# An antibody Fv against a bacterial DUF4258 domain-containing protein

Let's begin with the surface the binder comes to cover. On our target, a bacterial DUF4258 domain-containing protein, it consists of helical stretches and the loop joining them, bordered by strands and further loops.

Here is the target: MNDIVAIVKKIKNRQYEFSKHAVDQTISRDISVSEVEQAISDNAVIIEDYPNDKYGPSCLILGYTQNGRPLHIQCSYPSRWLIKIITLYQPNPELWLENRVRKSK

And here is the starting Fv: VH: QVQLQQSDAELVKPGASVKISCKASGYNSTGYIMHWVKQKPEQGLEWIGYIFQLFDIIKYNEKFKGKATLTADKSSSTAYMQLNSLTSEDSAVYFCKMQGSRYWGQGTTLTVSS VL: DIVMTQSQKFMSTSLGNRVSVTCKASQNVDNYLAWFQQKPGQSPKTLIYSYGWRHSGVPDRFTGSGSGTDFTLTINNVQSEDLAEYFCQQYNSFPRTFGGGTKLEIK

This is the structural model for those sequences.
């Protein structure tokens, strides 16, 4: 099964949790729970893979809220019982090309 | 569309406590983050704190620790703020605001008698 | 605490004009700054948040600019319904803090 499809399904079924770091980022980045769930939808894409992350294997997802706000969401792969939201933010356009490719400088 | 309905205005005596409610509806997520804000006409807006309803995680502005207590009832989608040991300095309009929503609650005016 | 300063407490303008409301942070808040509109007798409403994003339903005549410490809310083609007080708020650091507000009058 495509990992992004399985992640989206788990998010829709409320099978996810936030790390403490992700809670702090959600608040200090003015991101709503609704926006996280909107961004991880059928149009979401995995843009980076982190097989050796300290929280276990994880990926970076690019998604868009209903208002068109871009979000980057790092989460665990769907093999976990609950998807763990590890970090999230709105991508800085000075650091990311079209919100998906890191700029070299 | 998110709607936040706050409890009615309160007129109370110094030393009393009040509990202001904020009922949330129309959100399409598994939970919410509710902020509380104090507004006085001459002193502007002050952030009191938040409660992350789903995980019962709470953070206070240090100025309001001991003054305010934030809680939430998951079954009724209602967040609460209790204010203790009221003085005239606590007379203000208090708002709830769901993070990410454009709209705030309508406000609850608290008047602590002269 | 990060102090947010709106040096203009009152501004007066005419219909159709452009106005700029400024907000200065006492330290770098990156792009984590919001603008709120509060009409007389009403609760505040969010206009703009990080990176100048307009909240849904906000007219495009409202634009936000700036980063770091200096921020501006620009209202083009001012309309009669723009009579309000405008606040900035930083959310880069706790506690979140608000500017003192700028009251816009329409002549």
């Amino acid at each position: 099964m495509n990992d992004i499809v399985a992640i989206v399904k788990k998010i829709k079924n409320r099978q996810y949790e936030f790390s403490k770091h992700a809670v702090d980022q959600t608040i200090s980045r003015d991101i709503s729970v609704s926006e996280v769930e909107q961004a991880i939808s059928d149009n979401a894409v995995i843009i980076e893979d982190y097989p050796n992350d300290k929280y276990g294997p994880s990926c970076l997802i690019l998604g868009y809220t209903q208002n068109g706000r871009p979000l980057h969401i790092q989460c665990s792969y769907p093999s976990r019982w609950l998807i763990k939201i590890i970090t999230l933010y709105q991508p800085n356009p000075e650091l990311w090309l079209e919100n998906r490719v890191r700029k070299s400088k | 569309q998110v709607q936040l309905q706050q409890s009615d205005a309160e007129l109370v005596k110094p030393g009393a406590s009040v509990k202001i409610s904020c009922k949330a509806s129309g959100y399409n997520s598994t939970g919410y983050i509710m902020h509380w804000v104090k507004q006085k006409p001459e002193q502007g807006l002050e952030w009191i704190g938040y409660i992350f309803q789903l995980f019962d995680i709470i953070k206070y502005n240090e100025k309001f620790k001991g003054k305010a207590t934030l809680t939430a009832d998951k079954s009724s989608s209602t967040a609460y703020m209790q204010l203790n040991s009221l003085t005239s300095e606590d007379s203000a309009v208090y708002f709830c605001k769901m993070q990410g929503s454009r709209y705030w609650g309508q406000g609850t005016t608290l008047t602590v008698s002269s | 605490d990060i102090v947010m300063t709106q040096s203009q407490k009152f501004m007066s303008t005419s219909l159709g004009n452009r106005v700029s409301v400024t907000c200065k942070a006492s330290q770098n808040v990156d792009n984590y700054l919001a603008w709120f509109q509060q009409k007389p007798g009403q609760s505040p409403k969010t206009l703009i948040y990080s990176y100048g994003w307009r909240h849904s339903g906000v007219p495009d005549r409202f634009t936000g600019s700036g980063s770091g410490t200096d921020f501006t809310l620009t209202i083009n083609n001012v309309q009669s319904e723009d009579l309000a007080e405008y606040f900035c708020q930083q959310y880069n650091s706790f506690p979140r803090t608000f500017g003192g507000g700028t009251k816009l009058e329409i002549k």

Numbering runs sequentially along each chain. Every structure here, and every verdict on binding, comes from computation rather than measurement. Each candidate is built from the best design so far and compared with it, and only improvements carry forward.

## The first and second CDR loops

We start with heavy-chain F55I in CDR-H2 and light-chain Y32W/S50N in CDR-L1 and CDR-L2. This candidate is predicted to weaken binding. It removes one ring, enlarges another and adds an amide, but neither it nor the starting design can be placed reliably on the target, so contacts offer no explanation.

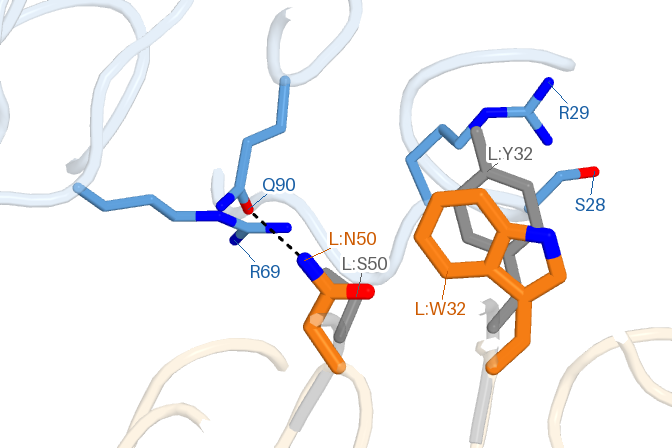
Light-chain Y32W/S50N, with old side chains gray, new ones orange, and target S28, R29, R69 and Q90 blue. Dashes in these pictures mark polar contacts in a single prediction; the text counts only contacts that most of the models share.

Next, heavy-chain S29N/H35E in CDR-H1, with light-chain Y32E, gives a predicted loss. The added glutamates make the binder more negative, but its position remains too uncertain to say whether charge is responsible.

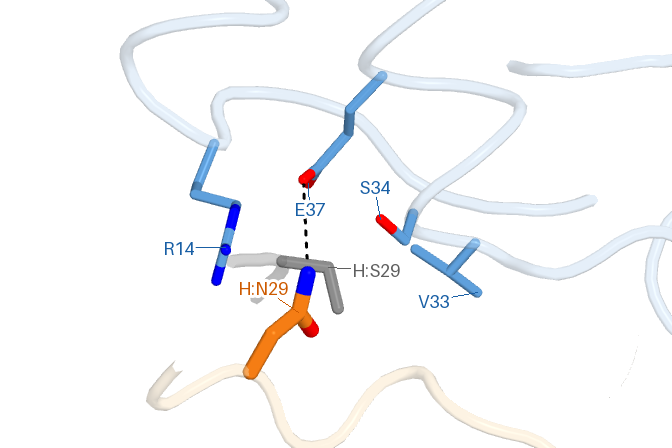
Heavy-chain S29N with target R14, V33, S34 and E37.

With heavy-chain Y32H/F52R, in CDR-H1 and CDR-H2, and light-chain R54P, in CDR-L2, we get a candidate expected to be a weaker binder. Losing hydrophobic surface or constraining a loop could matter, though we again lack dependable contacts.

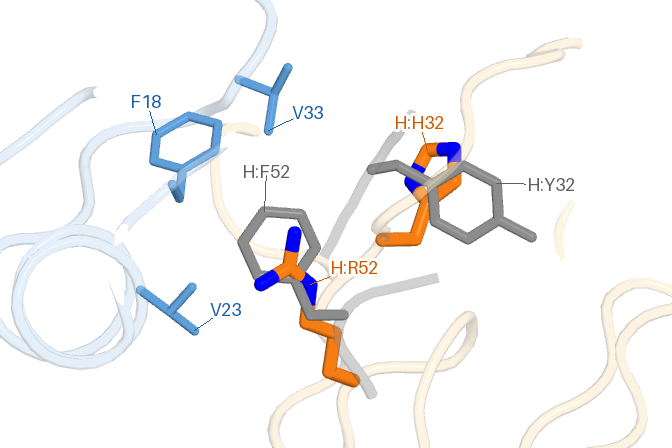
Heavy-chain Y32H/F52R with target F18, V23 and V33.

## The target's helices and connecting loop

Now take heavy-chain G31Q/G100S, in CDR-H1 and CDR-H3. The pair is predicted to strengthen binding, and we carry it forward. A defined pose appears: heavy-chain Q31 rests against target V33, while heavy-chain S100 makes a backbone hydrogen bond to target D30 and also bonds to E35. Replacing glycines plausibly steadies the loops while supplying polar groups, but we cannot divide the credit.

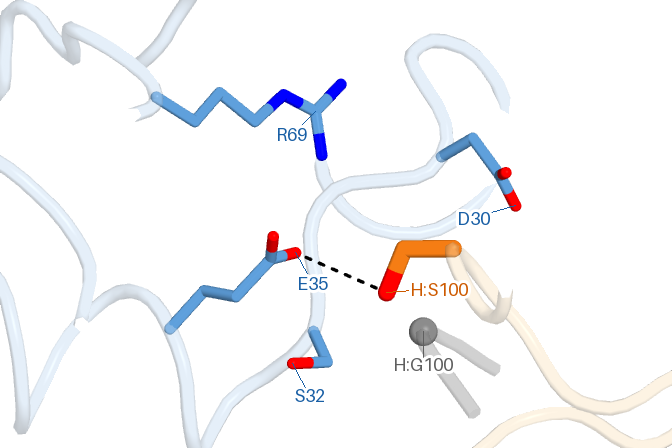
Heavy-chain G100S with target D30, S32, E35 and R69.

Adding heavy-chain L54F/S101V and light-chain Y32R brings a predicted gain, making this the best design so far. In CDR-H2, leucine only grazes target V33, whereas phenylalanine lies against Y16, F18 and V33, a hydrophobic patch that should suit a ring. The CDR-H3 valine reaches target D30, where serine has no stable partner.

Heavy-chain Q31 also gains hydrogen bonds to target E37 and the V33 backbone. There are apparent costs: heavy-chain Q99 loses its bonds to the target backbone, and light-chain R32 trades a hydrogen bond with target R29 for neighbouring positive charges. So an improved candidate may contain unhelpful replacements.

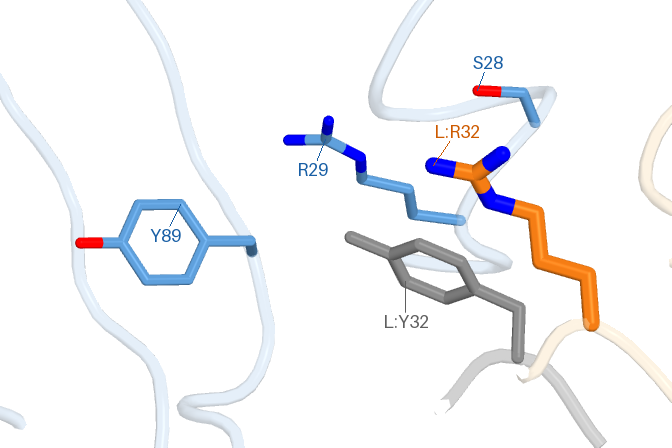
Light-chain Y32R with target S28, R29 and Y89.

With heavy-chain I33W/I57P/S100D, the modelled interface deteriorates sharply. Beforehand, heavy-chain I33 touches target I27, heavy-chain I57 skims the same helix, and heavy-chain S100 bonds to target D30. Afterwards, no reliable pose remains. Tryptophan may crowd the helix, and aspartate may repel target D30.

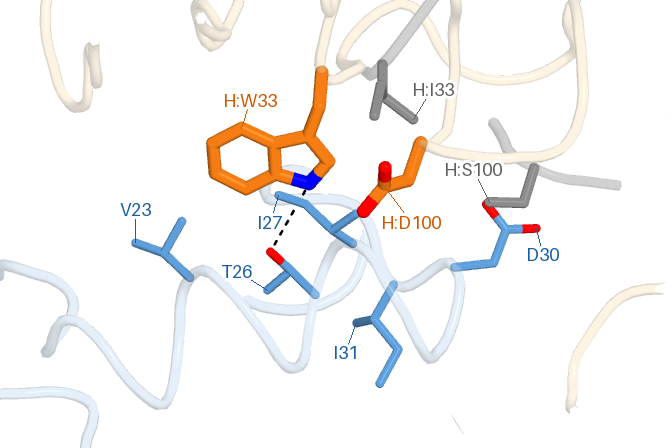
Heavy-chain I33W/S100D with target V23, T26, I27, D30 and I31.

## CDR-H2 and CDR-L2

Heavy-chain F55P with light-chain Y51F gives a large predicted loss. The original heavy-chain ring covers target F18, V23 and V33, and the light-chain tyrosine meets target N92 and P93. The candidate cannot be placed with confidence. Proline seems more disruptive than removing a hydroxyl, but the effects are not separated.

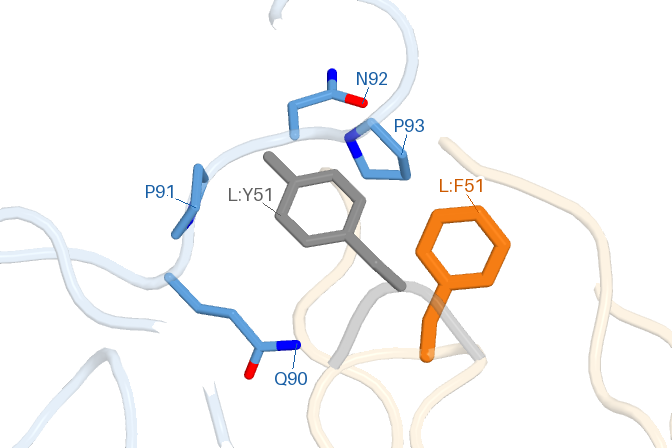
Light-chain Y51F, laid onto the earlier pose, with target Q90, P91, N92 and P93.

Consider heavy-chain F54P/Y103F with Y49F in the light-chain framework. This is expected to be a much weaker binder, and its placement becomes uncertain. Both tyrosines make only marginal contact, so suspicion falls on proline, which restricts the backbone and removes the ring facing target Y16, F18 and V33.

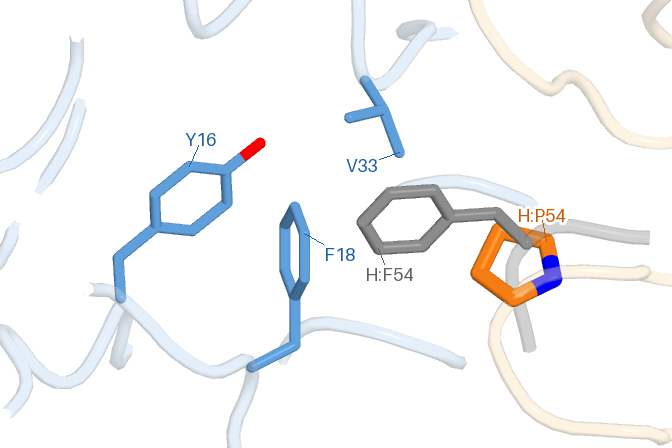
Heavy-chain F54P with target Y16, F18 and V33.

## CDR-H3 and the target's acidic residues

Heavy-chain R102Q/Y103L with light-chain S50D leaves predicted binding about the same, so we do not keep it. Heavy-chain R102 forms salt bridges with target D30 and E35 but sits near the positive R69. Glutamine gives up both attraction and repulsion, and hydrogen-bonds to D30. The leucine loses only a faint contact with target N67. Meanwhile, light-chain D50 gains a salt bridge to target R69, which may compensate.

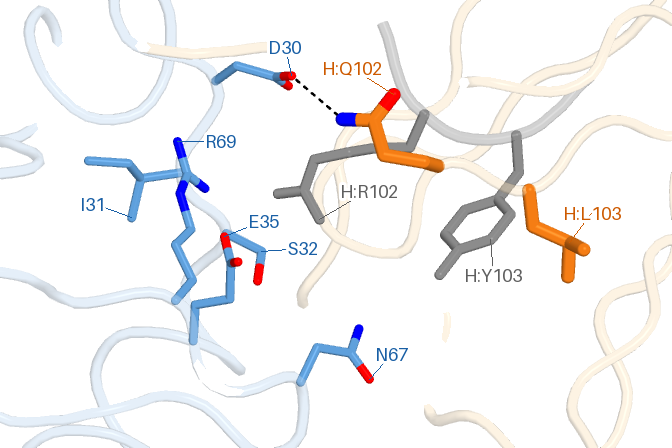
Heavy-chain R102Q/Y103L with target D30, E35, N67 and R69.

Heavy-chain F55A/S100G with light-chain Y91H is predicted to weaken binding greatly. Alanine loses the ring's hydrophobic contacts, and glycine loses the bond to target D30. The binder shifts, and heavy-chain Q31 releases the backbone of target V33. In CDR-L3, histidine adds a hydrogen bond to the backbone of target S28, apparently too little to make up the difference.

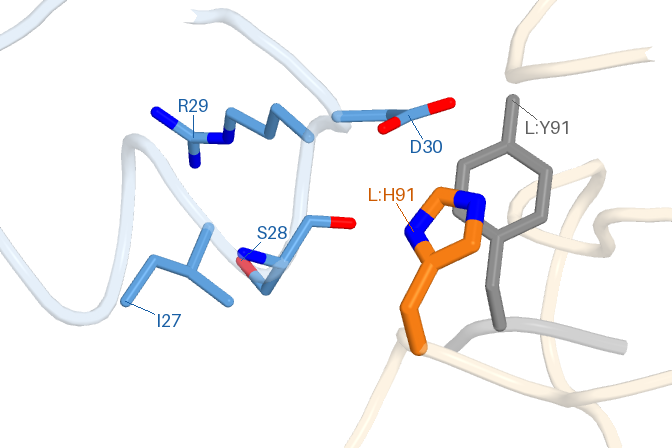
Light-chain Y91H with target I27, S28, R29 and D30.

For heavy-chain F55L/S100Q/R102T, the predicted loss is large. With no trustworthy pose, we can only reason from the old contacts. Leucine offers the hydrophobic patch less surface, glutamine needs more room beside target D30, and threonine cannot reproduce arginine's salt bridges.

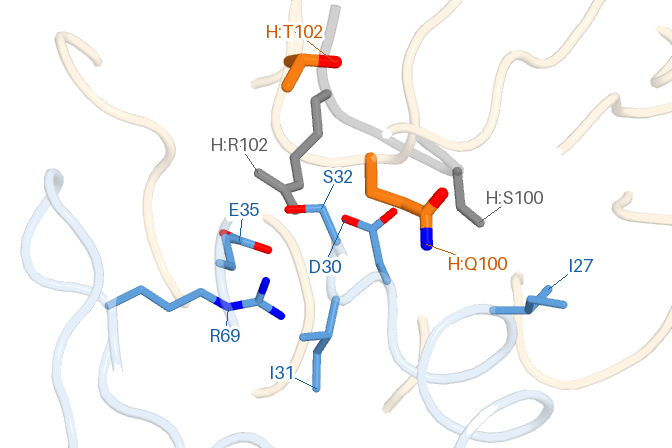
Heavy-chain S100Q/R102T, laid onto the earlier pose, with target D30, S32, E35 and R69.

## Aromatic side chains across both chains

Heavy-chain Y32E/F55Y/Y103R is expected to bind far more weakly. Glutamate removes a tyrosine that lies along target S32 and S34 and hydrogen-bonds to S34. The CDR-H2 replacement brings a hydroxyl to a hydrophobic site, while arginine adds charge at the rim. Any of these could contribute, and no settled pose helps us choose.

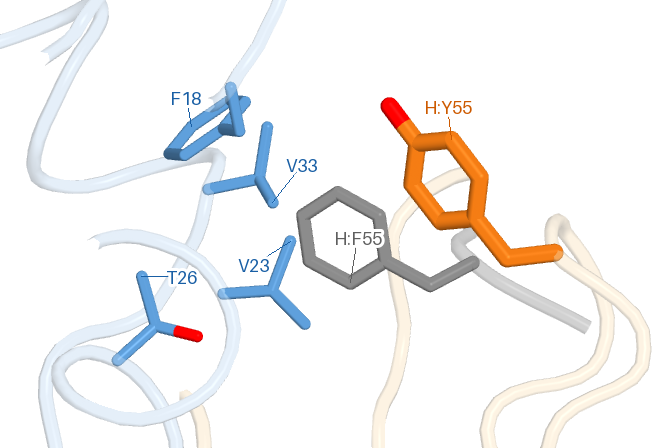
Heavy-chain F55Y, laid onto the earlier pose, with target F18, V23, T26 and V33.

With light-chain Y49R/Y51D, predicted binding is essentially unchanged, and the best design so far stands. Arginine turns a glancing contact into a salt bridge with target D30, although it also approaches target R69. Aspartate gives up the tyrosine's contacts with target N92 and P93, and light-chain S50 loses its bond to target Q90. These changes seem to cancel.

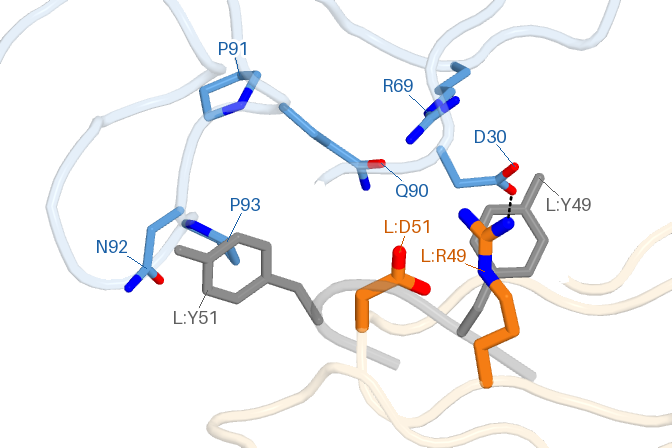
Light-chain Y49R/Y51D with target D30, R69, Q90, N92 and P93.

Combine heavy-chain Y50R/F55Y with light-chain Y51N, and the modelled interface deteriorates severely, leaving no dependable pose. Heavy-chain Y50 normally leans on target I27, so both CDR-H2 replacements bring polarity to hydrophobic surface, where burying it is probably costly. Asparagine also removes the ring beside target P93.

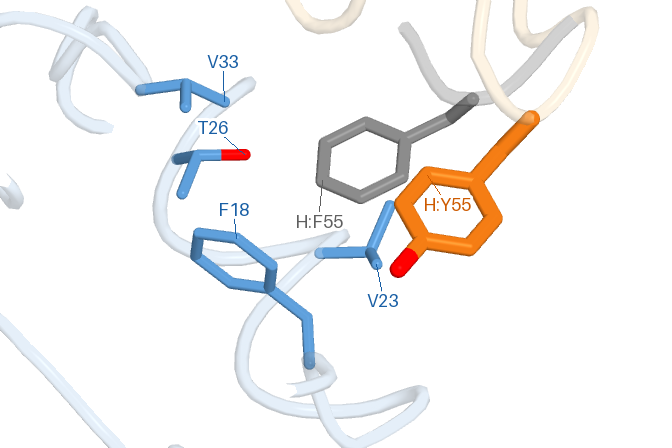
Heavy-chain F55Y with target F18, V23, T26 and V33.

## Around target I27

Now for heavy-chain I33V/F52M with light-chain S56R. This candidate is predicted to strengthen binding greatly and becomes the best design so far. Valine and methionine both retain contact with target I27, though methionine loses target V33. The CDR-L2 arginine, replacing a serine with no stable contact, merely brushes target N67.

Look at the neighbours, though. Heavy-chain F55 now also reaches target T26 and I27, and light-chain F94 meets target S28. A smaller valine and a flexible methionine may let the helix settle closer, although no replacement is tested alone.

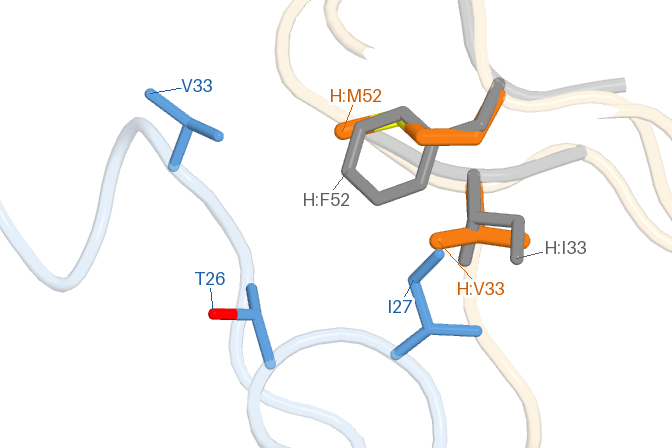
Heavy-chain I33V/F52M with target T26, I27 and V33.

Heavy-chain S100Y with light-chain R56L/Y91N produces a large predicted loss. The new tyrosine exchanges serine's bond to target D30 for bonds to T26 and broad contact with the adjoining loop. But the binder moves, and heavy-chain Q31 loses its bonds to target V33 and E37. On the light chain, leucine stays peripheral and asparagine scarcely reaches target D30. A bulky residue may be gaining contacts at its neighbours' expense.

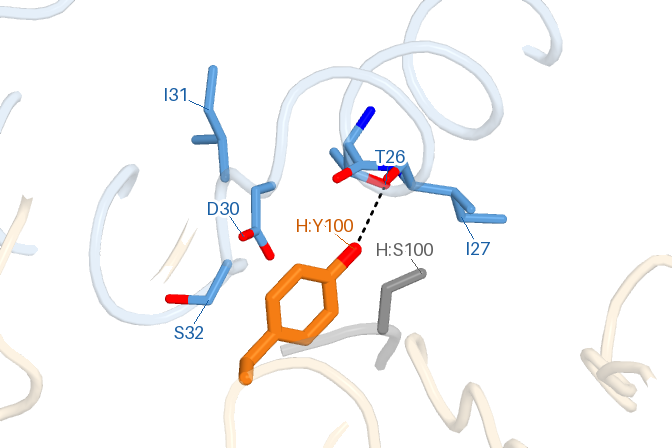
Heavy-chain S100Y, with the old binder laid onto the new pose, beside target T26, I27, D30, I31 and S32.

Heavy-chain F55I with light-chain Y51L is expected to be a far weaker binder. Both side chains are hydrophobic, yet the pose becomes unreliable. Perhaps branched isoleucine cannot span the target from F18 to I27 as a flat ring does, or leucine fits poorly against target N92 and P93.

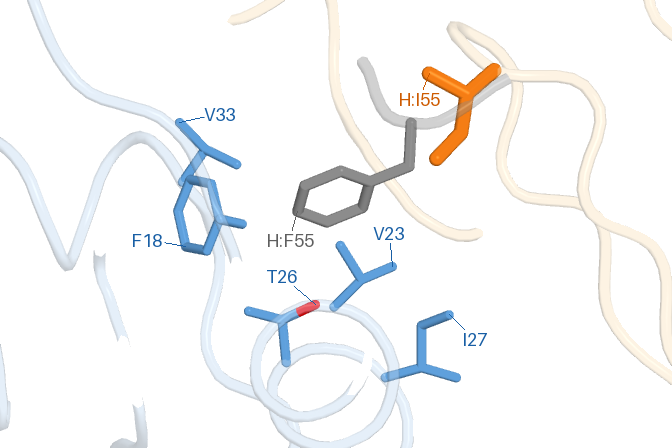
Heavy-chain F55I with target F18, V23, T26, I27 and V33.

Heavy-chain Y50R with light-chain W53G/Y91W is predicted to weaken binding substantially. Arginine puts charge where tyrosine meets target I27, glycine deletes the ring against target G68 and R69, and tryptophan may crowd target D30. Without a credible pose, these remain possible causes.

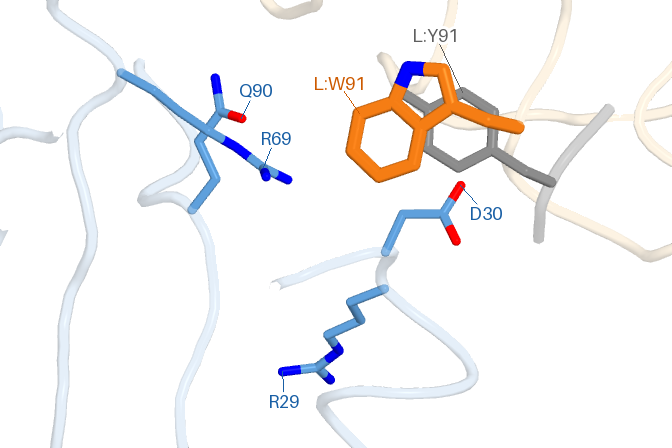
Light-chain Y91W with target R29, D30, R69 and Q90.

## The whole interface

The overall best design carries heavy-chain G31Q/I33V/F52M/L54F/G100S/S101V and light-chain Y32R/S56R. It has a confidently modelled interface and is expected to be a much stronger binder than the start.

Its sequence is: VH: QVQLQQSDAELVKPGASVKISCKASGYNSTQYVMHWVKQKPEQGLEWIGYIMQFFDIIKYNEKFKGKATLTADKSSSTAYMQLNSLTSEDSAVYFCKMQSVRYWGQGTTLTVSS VL: DIVMTQSQKFMSTSLGNRVSVTCKASQNVDNRLAWFQQKPGQSPKTLIYSYGWRHRGVPDRFTGSGSGTDFTLTINNVQSEDLAEYFCQQYNSFPRTFGGGTKLEIK

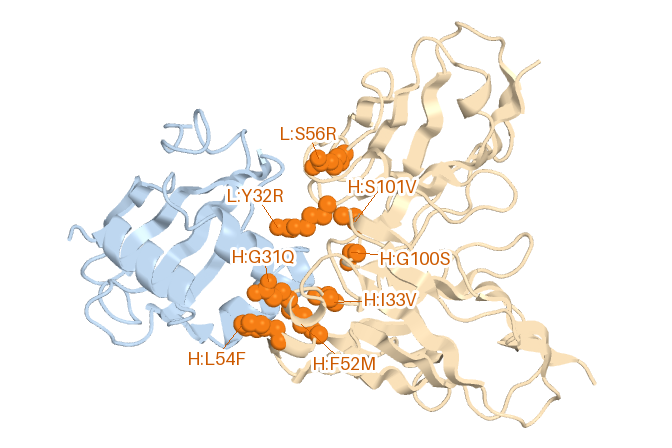
The final complex, with the target pale blue, the binder pale orange, and side chains that differ from the start as orange spheres.

So what does this target want? The predictions favor phenylalanines at heavy-chain 54 and 55, covering the hydrophobic surface around target F18 and V33. They favor heavy-chain V33, Y50 and M52 around target I27, joined by light-chain F94 and by hydrogen bonds from light-chain R96 to the target backbone.

On the polar side, they favor heavy-chain Q31 and Y32 hydrogen-bonding along target V33 to E37, and a small serine at heavy-chain 100 beside target D30. Heavy-chain R102 pairs with target D30 and E35, while light-chain S50, Y51 and W53 cover the flank near target R69 and Q90. Heavy-chain R102 and light-chain Y51 appear exchangeable when a salt bridge forms elsewhere.

The predictions discourage prolines in CDR-H2, charge against target I27, and bulky, acidic or glycine residues at heavy-chain 100. Every candidate that replaces heavy-chain F55 also shows a predicted loss, even with tyrosine or leucine. Because the replacements always come in groups, these preferences are inferences, but keeping that phenylalanine is the one the predictions support most consistently.